Fitting an antibody to a Bacillales cysteine-rich CPCC protein

The surface this antibody Fv covers consists of two helices and the loop between them, with exposed hydrophobic side chains and backbone flanked by charged residues. It belongs to a cysteine-rich CPCC protein from Bacillales, possibly a single domain of it. All structures and binding effects here are computed, not measured, and may be mistaken.

Target: MQNLCLVCGYGQLYEPPVDERGISSDEICPCCGFHYGLDDDDIRDGMNVYEKWREDWISGGCLWFSEGRKPPEDWNPVRQLQGASGSLSENKK

Starting antibody: VH: EVQLQESGTELVKPGASVKISCKASGYTFTNYYMHWVKQRPEQGLEWIGYIRPRNGDTKYNEKFKVKATLTADQSSSTAYMQLNSLTSEDSAVYFCKRQHFRGDDLDYWGQGTTLTVSS VL: DIELTQSPSSLSASLGGKVTITCKASQDIFKSLGWYQHKPGKGPRLLIHYASRLAPGIPSRFRGSGSGRDYSFSISNLEGGDIATYYCLQNINGATFGGGTKLEIK

Computed backbone of the complex, before any changes:
Amino acid sequence: MQNLCLVCGYGQLYEPPVDERGISSDEICPCCGFHYGLDDDDIRDGMNVYEKWREDWISGGCLWFSEGRKPPEDWNPVRQLQGASGSLSENKK
Amino acid sequence: EVQLQESGTELVKPGASVKISCKASGYTFTNYYMHWVKQRPEQGLEWIGYIRPRNGDTKYNEKFKVKATLTADQSSSTAYMQLNSLTSEDSAVYFCKRQHFRGDDLDYWGQGTTLTVSS
Amino acid sequence: DIELTQSPSSLSASLGGKVTITCKASQDIFKSLGWYQHKPGKGPRLLIHYASRLAPGIPSRFRGSGSGRDYSFSISNLEGGDIATYYCLQNINGATFGGGTKLEIK
């Protein structure tokens, strides 16, 4: 199983973004820049925070966040979002 | 105040090259992508490409891959676009436009640079 | 590459009226679509971003909607100052402008 970013659908996170106990990793998604454990620290509903960050990231052009960690060679944010749409939709309530 | 100041109007001959500048002020230059857009009355608006000033990464519209080269100088907070092998088809107004990696920012454009290619 | 098909290419309408412009993307662009107004001698002006969000200072008589591949833009209560060319723009993967719509008001 890939470690899938709950915001953008990037599938190569080093750790699961949230563990079995609901504890966020400290990982920053290299694709969308969401910082697990920080950007979700003050949320009443984690779904709203992920969706809001996703909308802002998409509105900003799905630009790759990390300066040091390069995107995969054939990275396509549209294909990434399409491929992850089922998982991201399951976060609806 | 955010400002994008482009270089002045250019009159050049076919076959030459030109380098258009876009000097940024009022914000942290390396935190934003810089886009370039071509405007012609009959052909409308065309996206040329963008550059990430902090590391020099670029993306180009395929139509402009050979025509345009995007660079940025962090020390002067200036983005550049070089256009090569100029023809009359390159006569246009060229805009720079900044973009935050999240879309929660305002839309800021340079004033435009008019390029005229004539013999 | 993502193509945008903007329709119609031109419109003529009366003061106080309403017009609607459409933009169809070649693939799902996840609402990453903006609408720009362009007047001769001026730079483009952002009206709508993320399909339906008004840019700062833009009056609510400008509206955007849509999702997936299909997007719409409307101007209500048309004023003489609305004479311009309007463009849709996708920017989810690079950017692409639509072909534009010239609006005239008689």
């Amino acid at each position: 199983m890939q470690n899938l970013c709950l915001v953008c659908g990037y599938g190569q996170l080093y750790e699961p973004p949230v563990d079995e106990r609901g504890i966020s990793s400290d990982e920053i998604c290299p694709c969308c820049g969401f910082h697990y454990g920080l950007d979700d620290d003050d949320i009443r509903d984690g779904m709203n925070v992920y969706e809001k960050w996703r909308e802002d990231w998409i509105s900003g052009g799905c630009l790759w966040f990390s300066e040091g960690r390069k995107p995969p060679e054939d990275w396509n944010p549209v294909r990434q979002l399409q491929g992850a749409s089922g998982s991201l939709s399951e976060n609806k309530k | 105040e955010v400002q994008l100041q482009e270089s002045g109007t250019e009159l050049v001959k076919p076959g030459a090259s030109v380098k258009i500048s876009c000097k940024a002020s009022g914000y942290t230059f390396t935190n934003y992508y810089m886009h370039w857009v071509k405007q012609r009355p009959e052909q409308g608006l065309e996206w040329i490409g963008y550059i990430r000033p902090r590391n020099g990464d670029t993306k180009y519209n395929e139509k402009f891959k050979v025509k345009a080269t995007l660079t940025a100088d962090q020390s002067s907070s200036t983005a550049y676009m070089q256009l090569n092998s100029l023809t009359s088809e390159d006569s246009a107004v060229y805009f720079c436009k900044r973009q935050h990696f999240r879309g929660d920012d305002l839309d800021y454009w340079g004033q435009g640079t008019t390029l005229t290619v004539s013999s | 590459d993502i193509e945008l098909t903007q329709s119609p290419s031109s419109l003529s309408a009366s003061l106080g009226g309403k017009v609607t412009i459409t933009c169809k993307a070649s693939q799902d662009i996840f609402k990453s679509l903006g609408w720009y107004q362009h007047k001769p001698g001026k730079g483009p002006r952002l009206l709508i971003h993320y399909a339906s969000r008004l840019a700062p200072g833009i009056p609510s008589r400008f509206r955007g909607s849509g999702s997936g591949r299909d997007y719409s833009f409307s101007i209500s209560n048309l004023e003489g100052g609305d004479i311009a060319t309007y463009y849709c723009l996708q920017n989810i993967n690079g950017a692409t402008f639509g072909g534009g719509t010239k609006l005239e008001i008689k």

Numbering is sequential along each chain. H: and L: mark the antibody's heavy and light chains, and unprefixed residues belong to the target. Initially, the heavy chain covers the loop around Leu63 and reaches Trp53 and Asp56, while the light chain lies against the helices near Ile58 and Val78. Each step mutates the running best, which at first is the starting antibody.

Carrying H:F101E, L:F30G and L:S32V, the binder is predicted to attach less firmly. In the starting design, H:Phe101 in CDR-H3 rests on Leu63 and Phe65. In CDR-L1, L:Phe30 covers Ile58, Leu81 and Gln82, and L:Ser32 hydrogen-bonds to the Ile58 backbone. The variant has no reliable modelled pose, but removing both rings and a hydroxyl plausibly costs packing and polar anchoring.

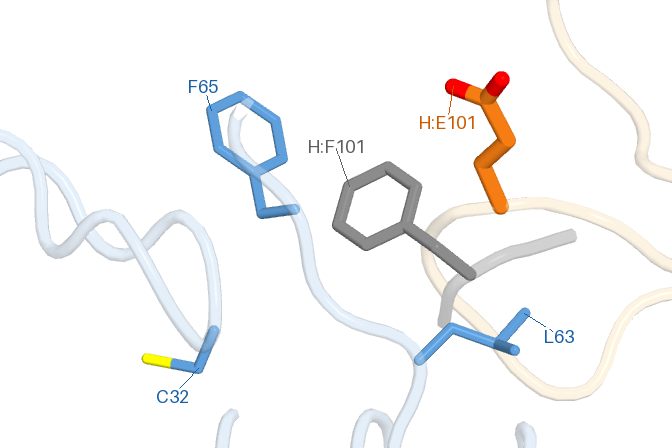
H:F101E near Leu63 and Phe65, with the old side chain gray, the new one orange and target residues blue. In every panel, a dashed line is a polar contact in that particular model; some don't hold up in repeat predictions, and the text doesn't count them.

The next step, H:Y33K, H:R54K and L:Y50L, is predicted to be strongly affinity-reducing. H:Tyr33 in CDR-H1 normally touches Leu63 and bonds to the Trp64 backbone, H:Arg54 pairs with Glu67, and L:Tyr50 lies across Glu55, Ile58 and Ser59. The new arrangement is uncertain, although lysine would be a poor partner for hydrophobic Leu63.

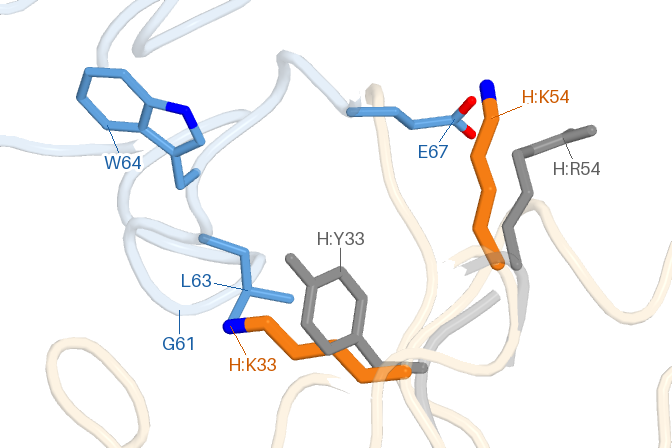
H:Y33K and H:R54K overlaid on the earlier pose, near Leu63, Trp64 and Glu67.

With H:Y33V and L:N91Y, the variant is expected to bind about as strongly as the running best. Valine keeps the Leu63 contact but loses the Trp64 bond, and some neighboring contacts also lapse. In CDR-L3, tyrosine replaces a glancing asparagine, lying against Ser59 and Gly61 and bonding to the Ser59 backbone. Gains and losses may cancel, and neither mutation is kept.

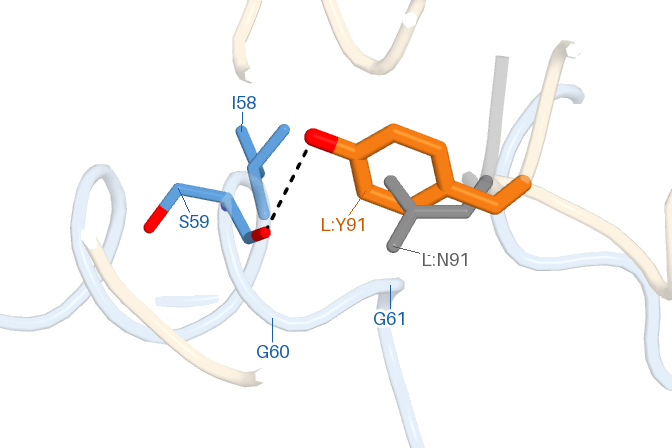
L:N91Y beside Ser59 and Gly61.

The L:Q27E variant shows essentially unchanged predicted binding. This CDR-L1 position goes from grazing Val78 to resting against it, but valine offers the new charge no partner. The starting design remains the running best.

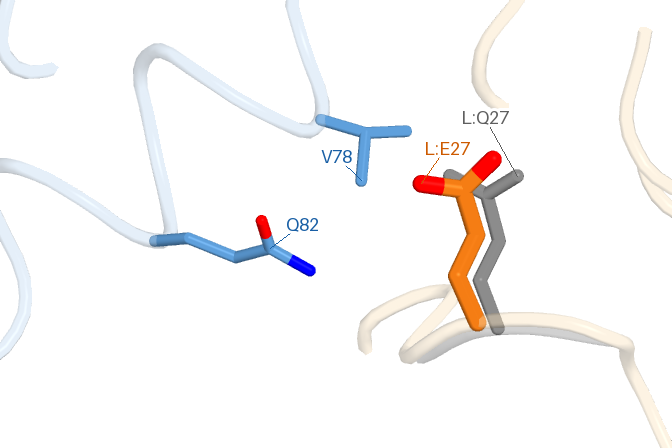
L:Q27E near Val78 and Gln82.

Introduced together, H:Y50G, H:R52D and L:F30G produce a large predicted loss in binding. The glycines remove rings from Leu63 and the Ile58 patch. H:Arg52 in CDR-H2 hydrogen-bonds to the backbone of Trp64, Phe65 and Ser66, a role that short, acidic aspartate is unlikely to fill. No dependable pose emerges to separate these effects.

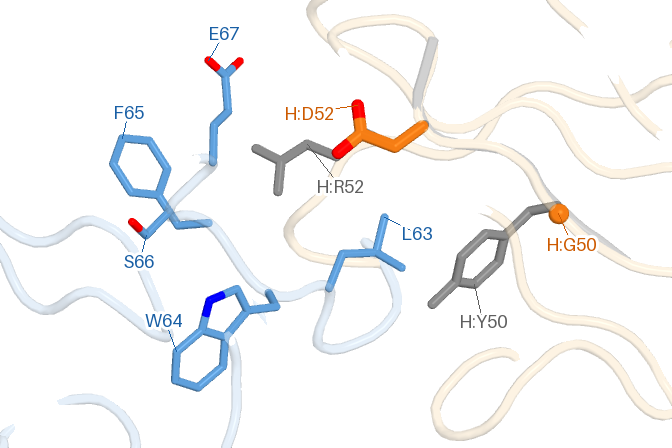
H:R52D and H:Y50G overlaid on the earlier pose, beside the loop from Leu63 to Glu67.

Carrying L:I29W and L:F30I, the binder is expected to attach far less firmly. L:Ile29 has no consistent target contact, so a bulky tryptophan might act by distorting CDR-L1 just where its neighbor meets Ile58. That is conjecture, since the variant cannot be placed with confidence.

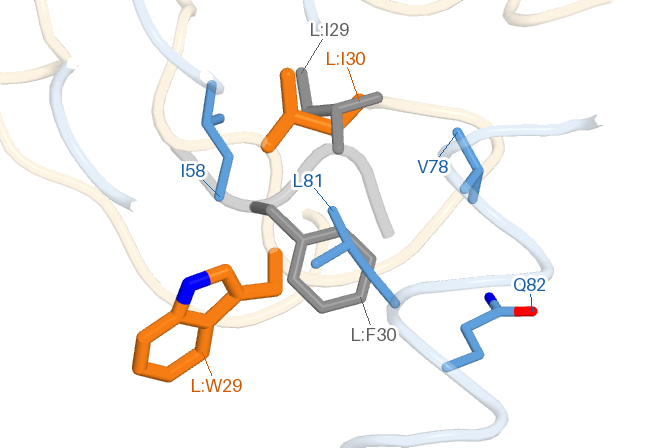
L:F30I and L:I29W overlaid on the earlier pose, near Ile58, Val78 and Leu81.

H:H100R, in CDR-H3, is predicted to be affinity-enhancing and enters the running best. Histidine and arginine both only brush Gly60 and Leu63. Elsewhere, H:Asp104 no longer sits close to the like-charged Asp56, but L:Arg53 loses its salt bridge to that residue. Relief of repulsion may help, though the contacts do not clearly explain the gain.

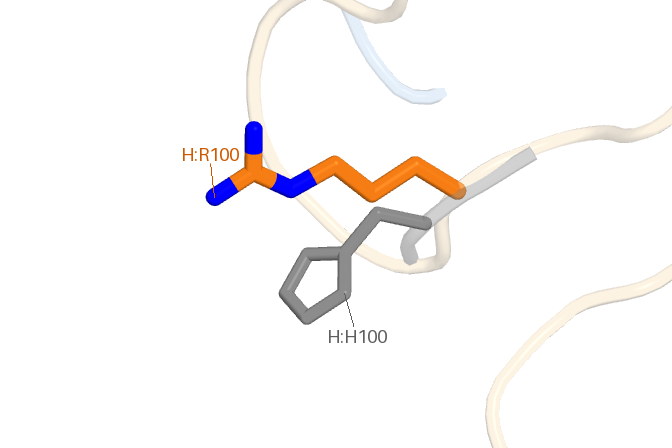
H:H100R, with no target residue close enough to be drawn.

With H:Q99N and L:F30I, the variant is predicted to bind more strongly than the running best, and both are carried forward. The shorter H:Asn99 keeps Leu63 but gives up a bond to the Gly60 backbone. L:Ile30 retains Ile58 and exchanges Leu81 and Gln82 for Val78. H:Arg100 now bonds to the side chain and backbone of Ser59, and L:Asp28 to Gln82, while H:Gly103 and CDR-L3 shed some contacts. Neither mutation can be credited alone, but isoleucine is evidently acceptable here, which points suspicion at L:I29W in the earlier pair.

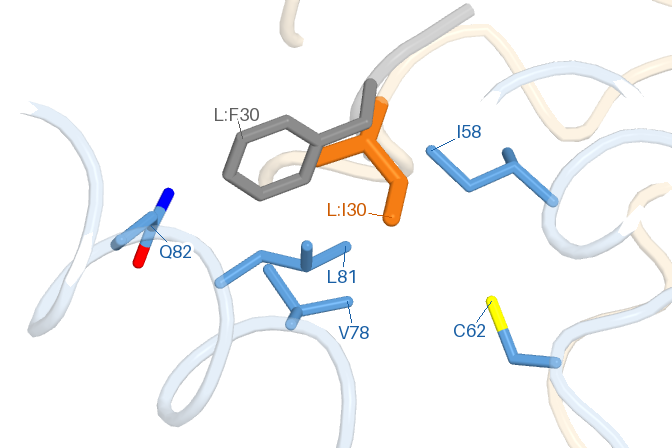
L:F30I among Ile58, Val78, Leu81 and Gln82.

The H:R102P variant shows much poorer predicted binding. Proline preserves arginine's contact with Trp53 and adds Trp57, yet H:Arg100 loses its bond to the Ser59 backbone. Proline may constrain CDR-H3 unfavorably, and it removes a positive charge near Asp56. Added contact does not guarantee a better fit.

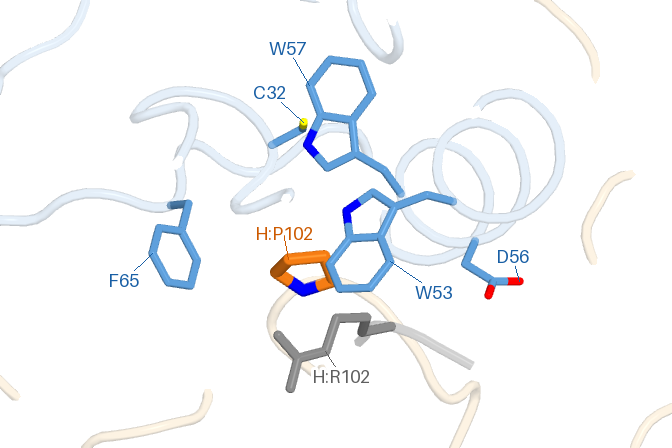
H:R102P near Trp53, Asp56 and Trp57.

Introducing H:R52G, H:R54S and H:F101L produces a predicted loss in binding. Glycine abandons the bonds from H:Arg52 to the loop backbone, serine replaces the Glu67 salt bridge with a hydrogen bond, and leucine no longer lies against Phe65. H:Tyr33 also loses its Trp64 bond, suggesting a generally looser grip on the loop.

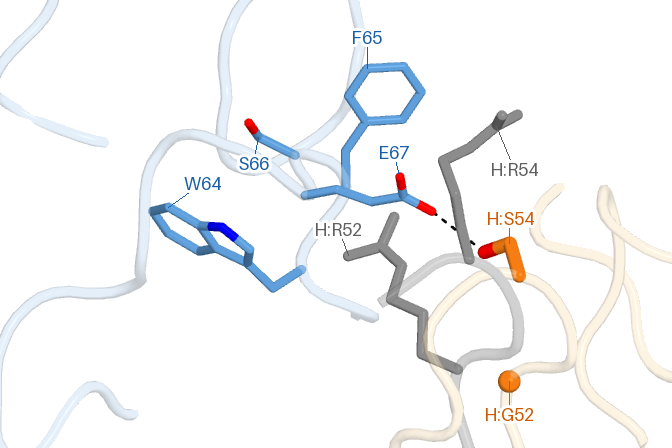
H:R52G and H:R54S beside Trp64, Phe65, Ser66 and Glu67.

Carrying H:Y33L, H:R102L and L:S32P, the binder is predicted to attach far less firmly. The mutations remove the hydroxyls of residues bonded to the Trp64 and Ile58 backbones, along with the arginine on Trp53. Without a trustworthy pose, their separate costs are unknown.

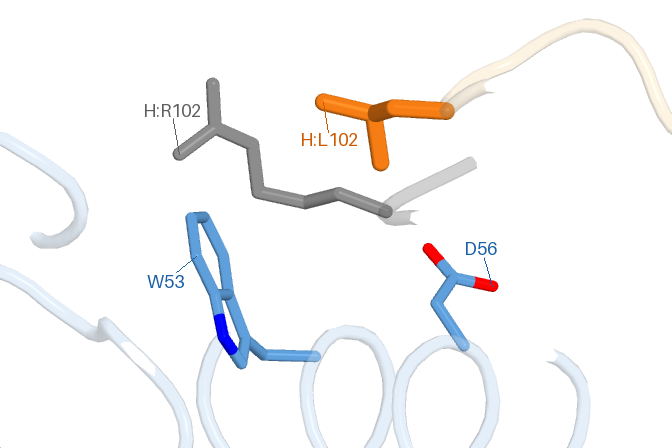
H:R102L overlaid on the earlier pose, near Trp53 and Asp56.

The pair H:R54L and H:G103A is predicted to be affinity-reducing. Leucine still touches Glu67 but can form neither a salt bridge nor a side-chain hydrogen bond. Alanine adds contact with Asp56, while H:Asn99 trades Leu63 for a bond to the Gly60 backbone. Placing nonpolar groups against acids may be the cost.

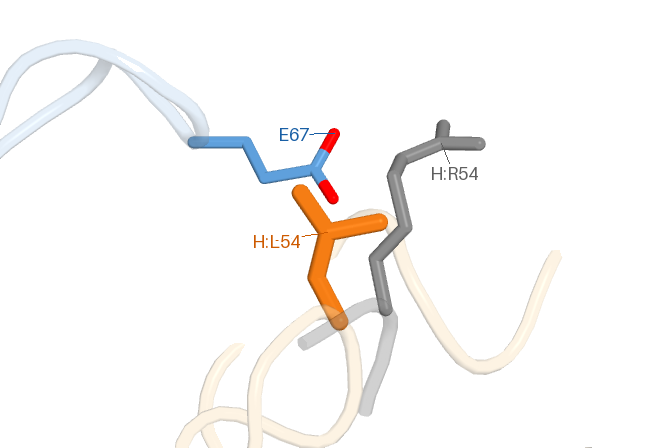
H:R54L beside Glu67.

With H:F101Y, the variant is expected to bind about as strongly as the running best, which stays in place. Tyrosine only skims Phe65, where phenylalanine sat snugly, and L:Asn91 loses contact with Gly61. The added hydroxyl seems tolerated but brings no benefit.

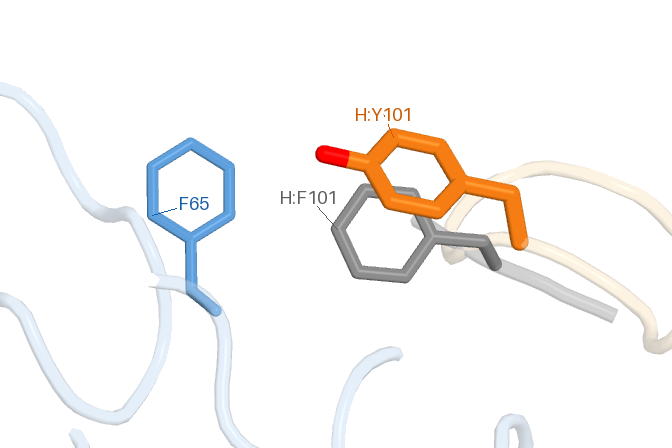
H:F101Y beside Phe65.

The H:Y50K and L:N91W variant shows much poorer predicted binding, and its pose is unresolved. Lysine replaces a CDR-H2 ring resting on Leu63. Tryptophan replaces an asparagine that by now bonds to the Ser59 backbone and touches Gly61. Burying a charge could hurt, as could crowding, although tyrosine was accommodated at L:91 earlier.

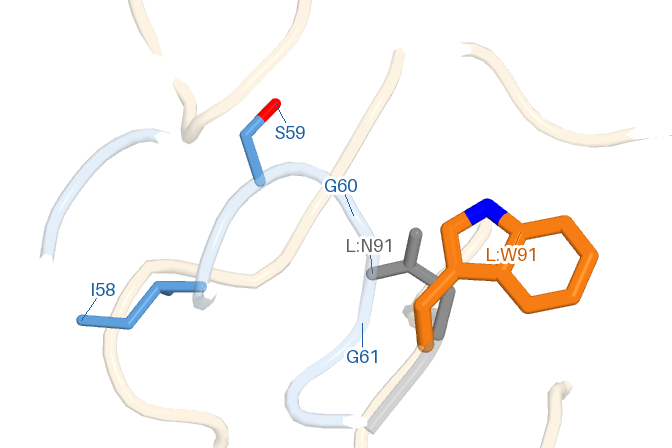
L:N91W overlaid on the earlier pose, near Ser59 and Gly61.

Introduced into the running best, L:Y50I produces a large predicted loss in binding. This CDR-L2 position still touches Glu55 and Ile58 but no longer Ser59. A broad, flat ring probably covers the helix better than a branched side chain, a reading consistent with the earlier combination containing leucine here.

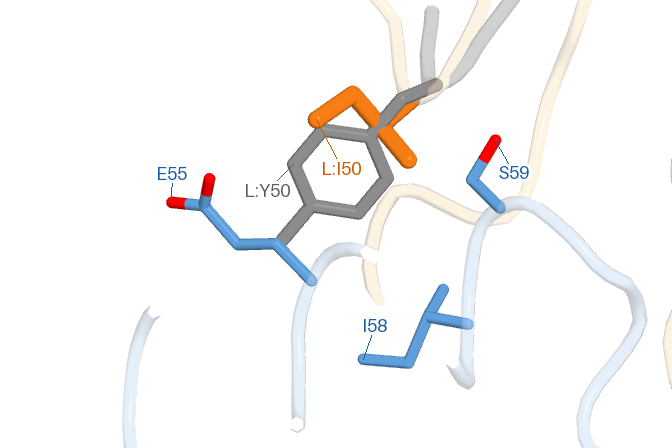
L:Y50I against Glu55, Ile58 and Ser59.

Carrying L:S32D, the binder is expected to attach far less firmly. The serine bonds to the Ile58 backbone, whereas aspartate cannot normally donate a hydrogen bond and would bring charge into a close-fitting spot. No reliable pose confirms this, but the valine and proline tried here also lacked the hydroxyl.

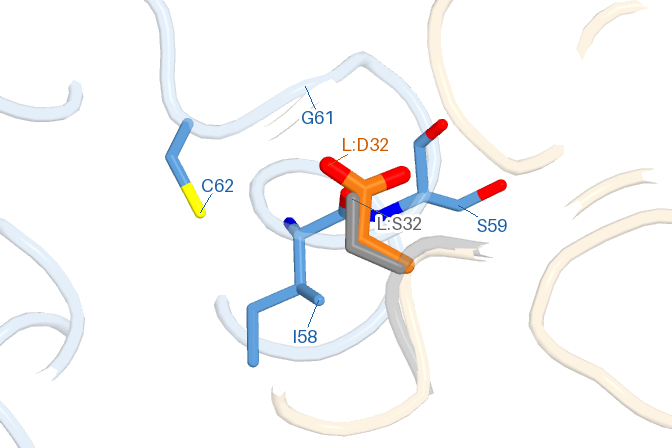
L:S32D overlaid on the earlier pose, near Ile58, Ser59 and Cys62.

Together, H:R54S, H:N55E and L:D28E are predicted to be affinity-enhancing, and all are kept. H:Ser54 hydrogen-bonds to Glu67 in place of the salt bridge. H:Glu55 gives up asparagine's bond to the Glu67 backbone and sits near that like charge, but gains a salt bridge with Lys70. L:Glu28 exchanges the Gln82 bond for contact with Val78. The new charge pair may contribute, though no mutation is isolated. Serine's acceptance here suggests that its earlier companions, H:R52G and H:F101L, accounted for that loss.

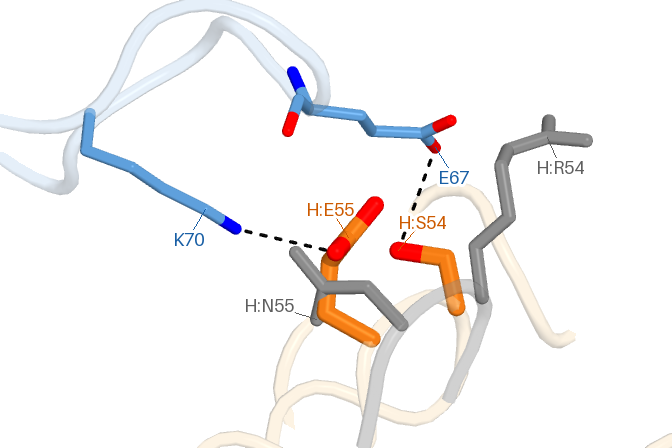
H:N55E and H:R54S beside Glu67 and Lys70.

The best design overall carries H:R54S, H:N55E, H:Q99N, H:H100R, L:D28E and L:F30I. It is predicted to bind far better than the start, with moderate confidence in the modelled interface.

Final antibody: VH: EVQLQESGTELVKPGASVKISCKASGYTFTNYYMHWVKQRPEQGLEWIGYIRPSEGDTKYNEKFKVKATLTADQSSSTAYMQLNSLTSEDSAVYFCKRNRFRGDDLDYWGQGTTLTVSS VL: DIELTQSPSSLSASLGGKVTITCKASQEIIKSLGWYQHKPGKGPRLLIHYASRLAPGIPSRFRGSGSGRDYSFSISNLEGGDIATYYCLQNINGATFGGGTKLEIK

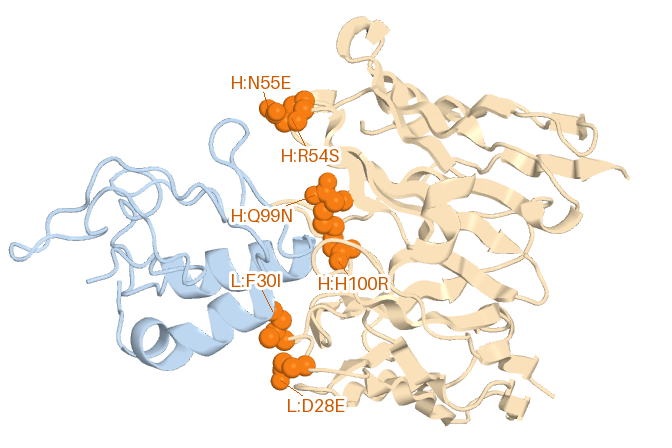
The final complex, with the target pale blue, the binder pale orange and side chains that differ from the start shown as orange spheres.

Against this target, the predictions favor a tyrosine at L:50 over Glu55 and Ile58, a small hydrogen-bond donor at L:32 for the Ile58 backbone, and arginine over proline at H:102 beside Trp53 and Asp56. Arginine is also preferred to histidine at H:100, where it comes to bond with Ser59. These preferences rest on single mutations.

Less directly, they favor nonpolar cover for Leu63 from H:33 and H:50, an aromatic ring at H:101 near Phe65, a hydrophobic side chain at L:30 for Ile58 and Val78, and arginine at H:52 along the loop backbone. At the edge, Glu67 appears to suit a polar partner at H:54, and Lys70 suits acids at H:55 and H:57. The changes to avoid are charge against the hydrophobic patches or at L:32, glycine in place of the contacting rings or H:Arg52, and probably extra bulk at L:29.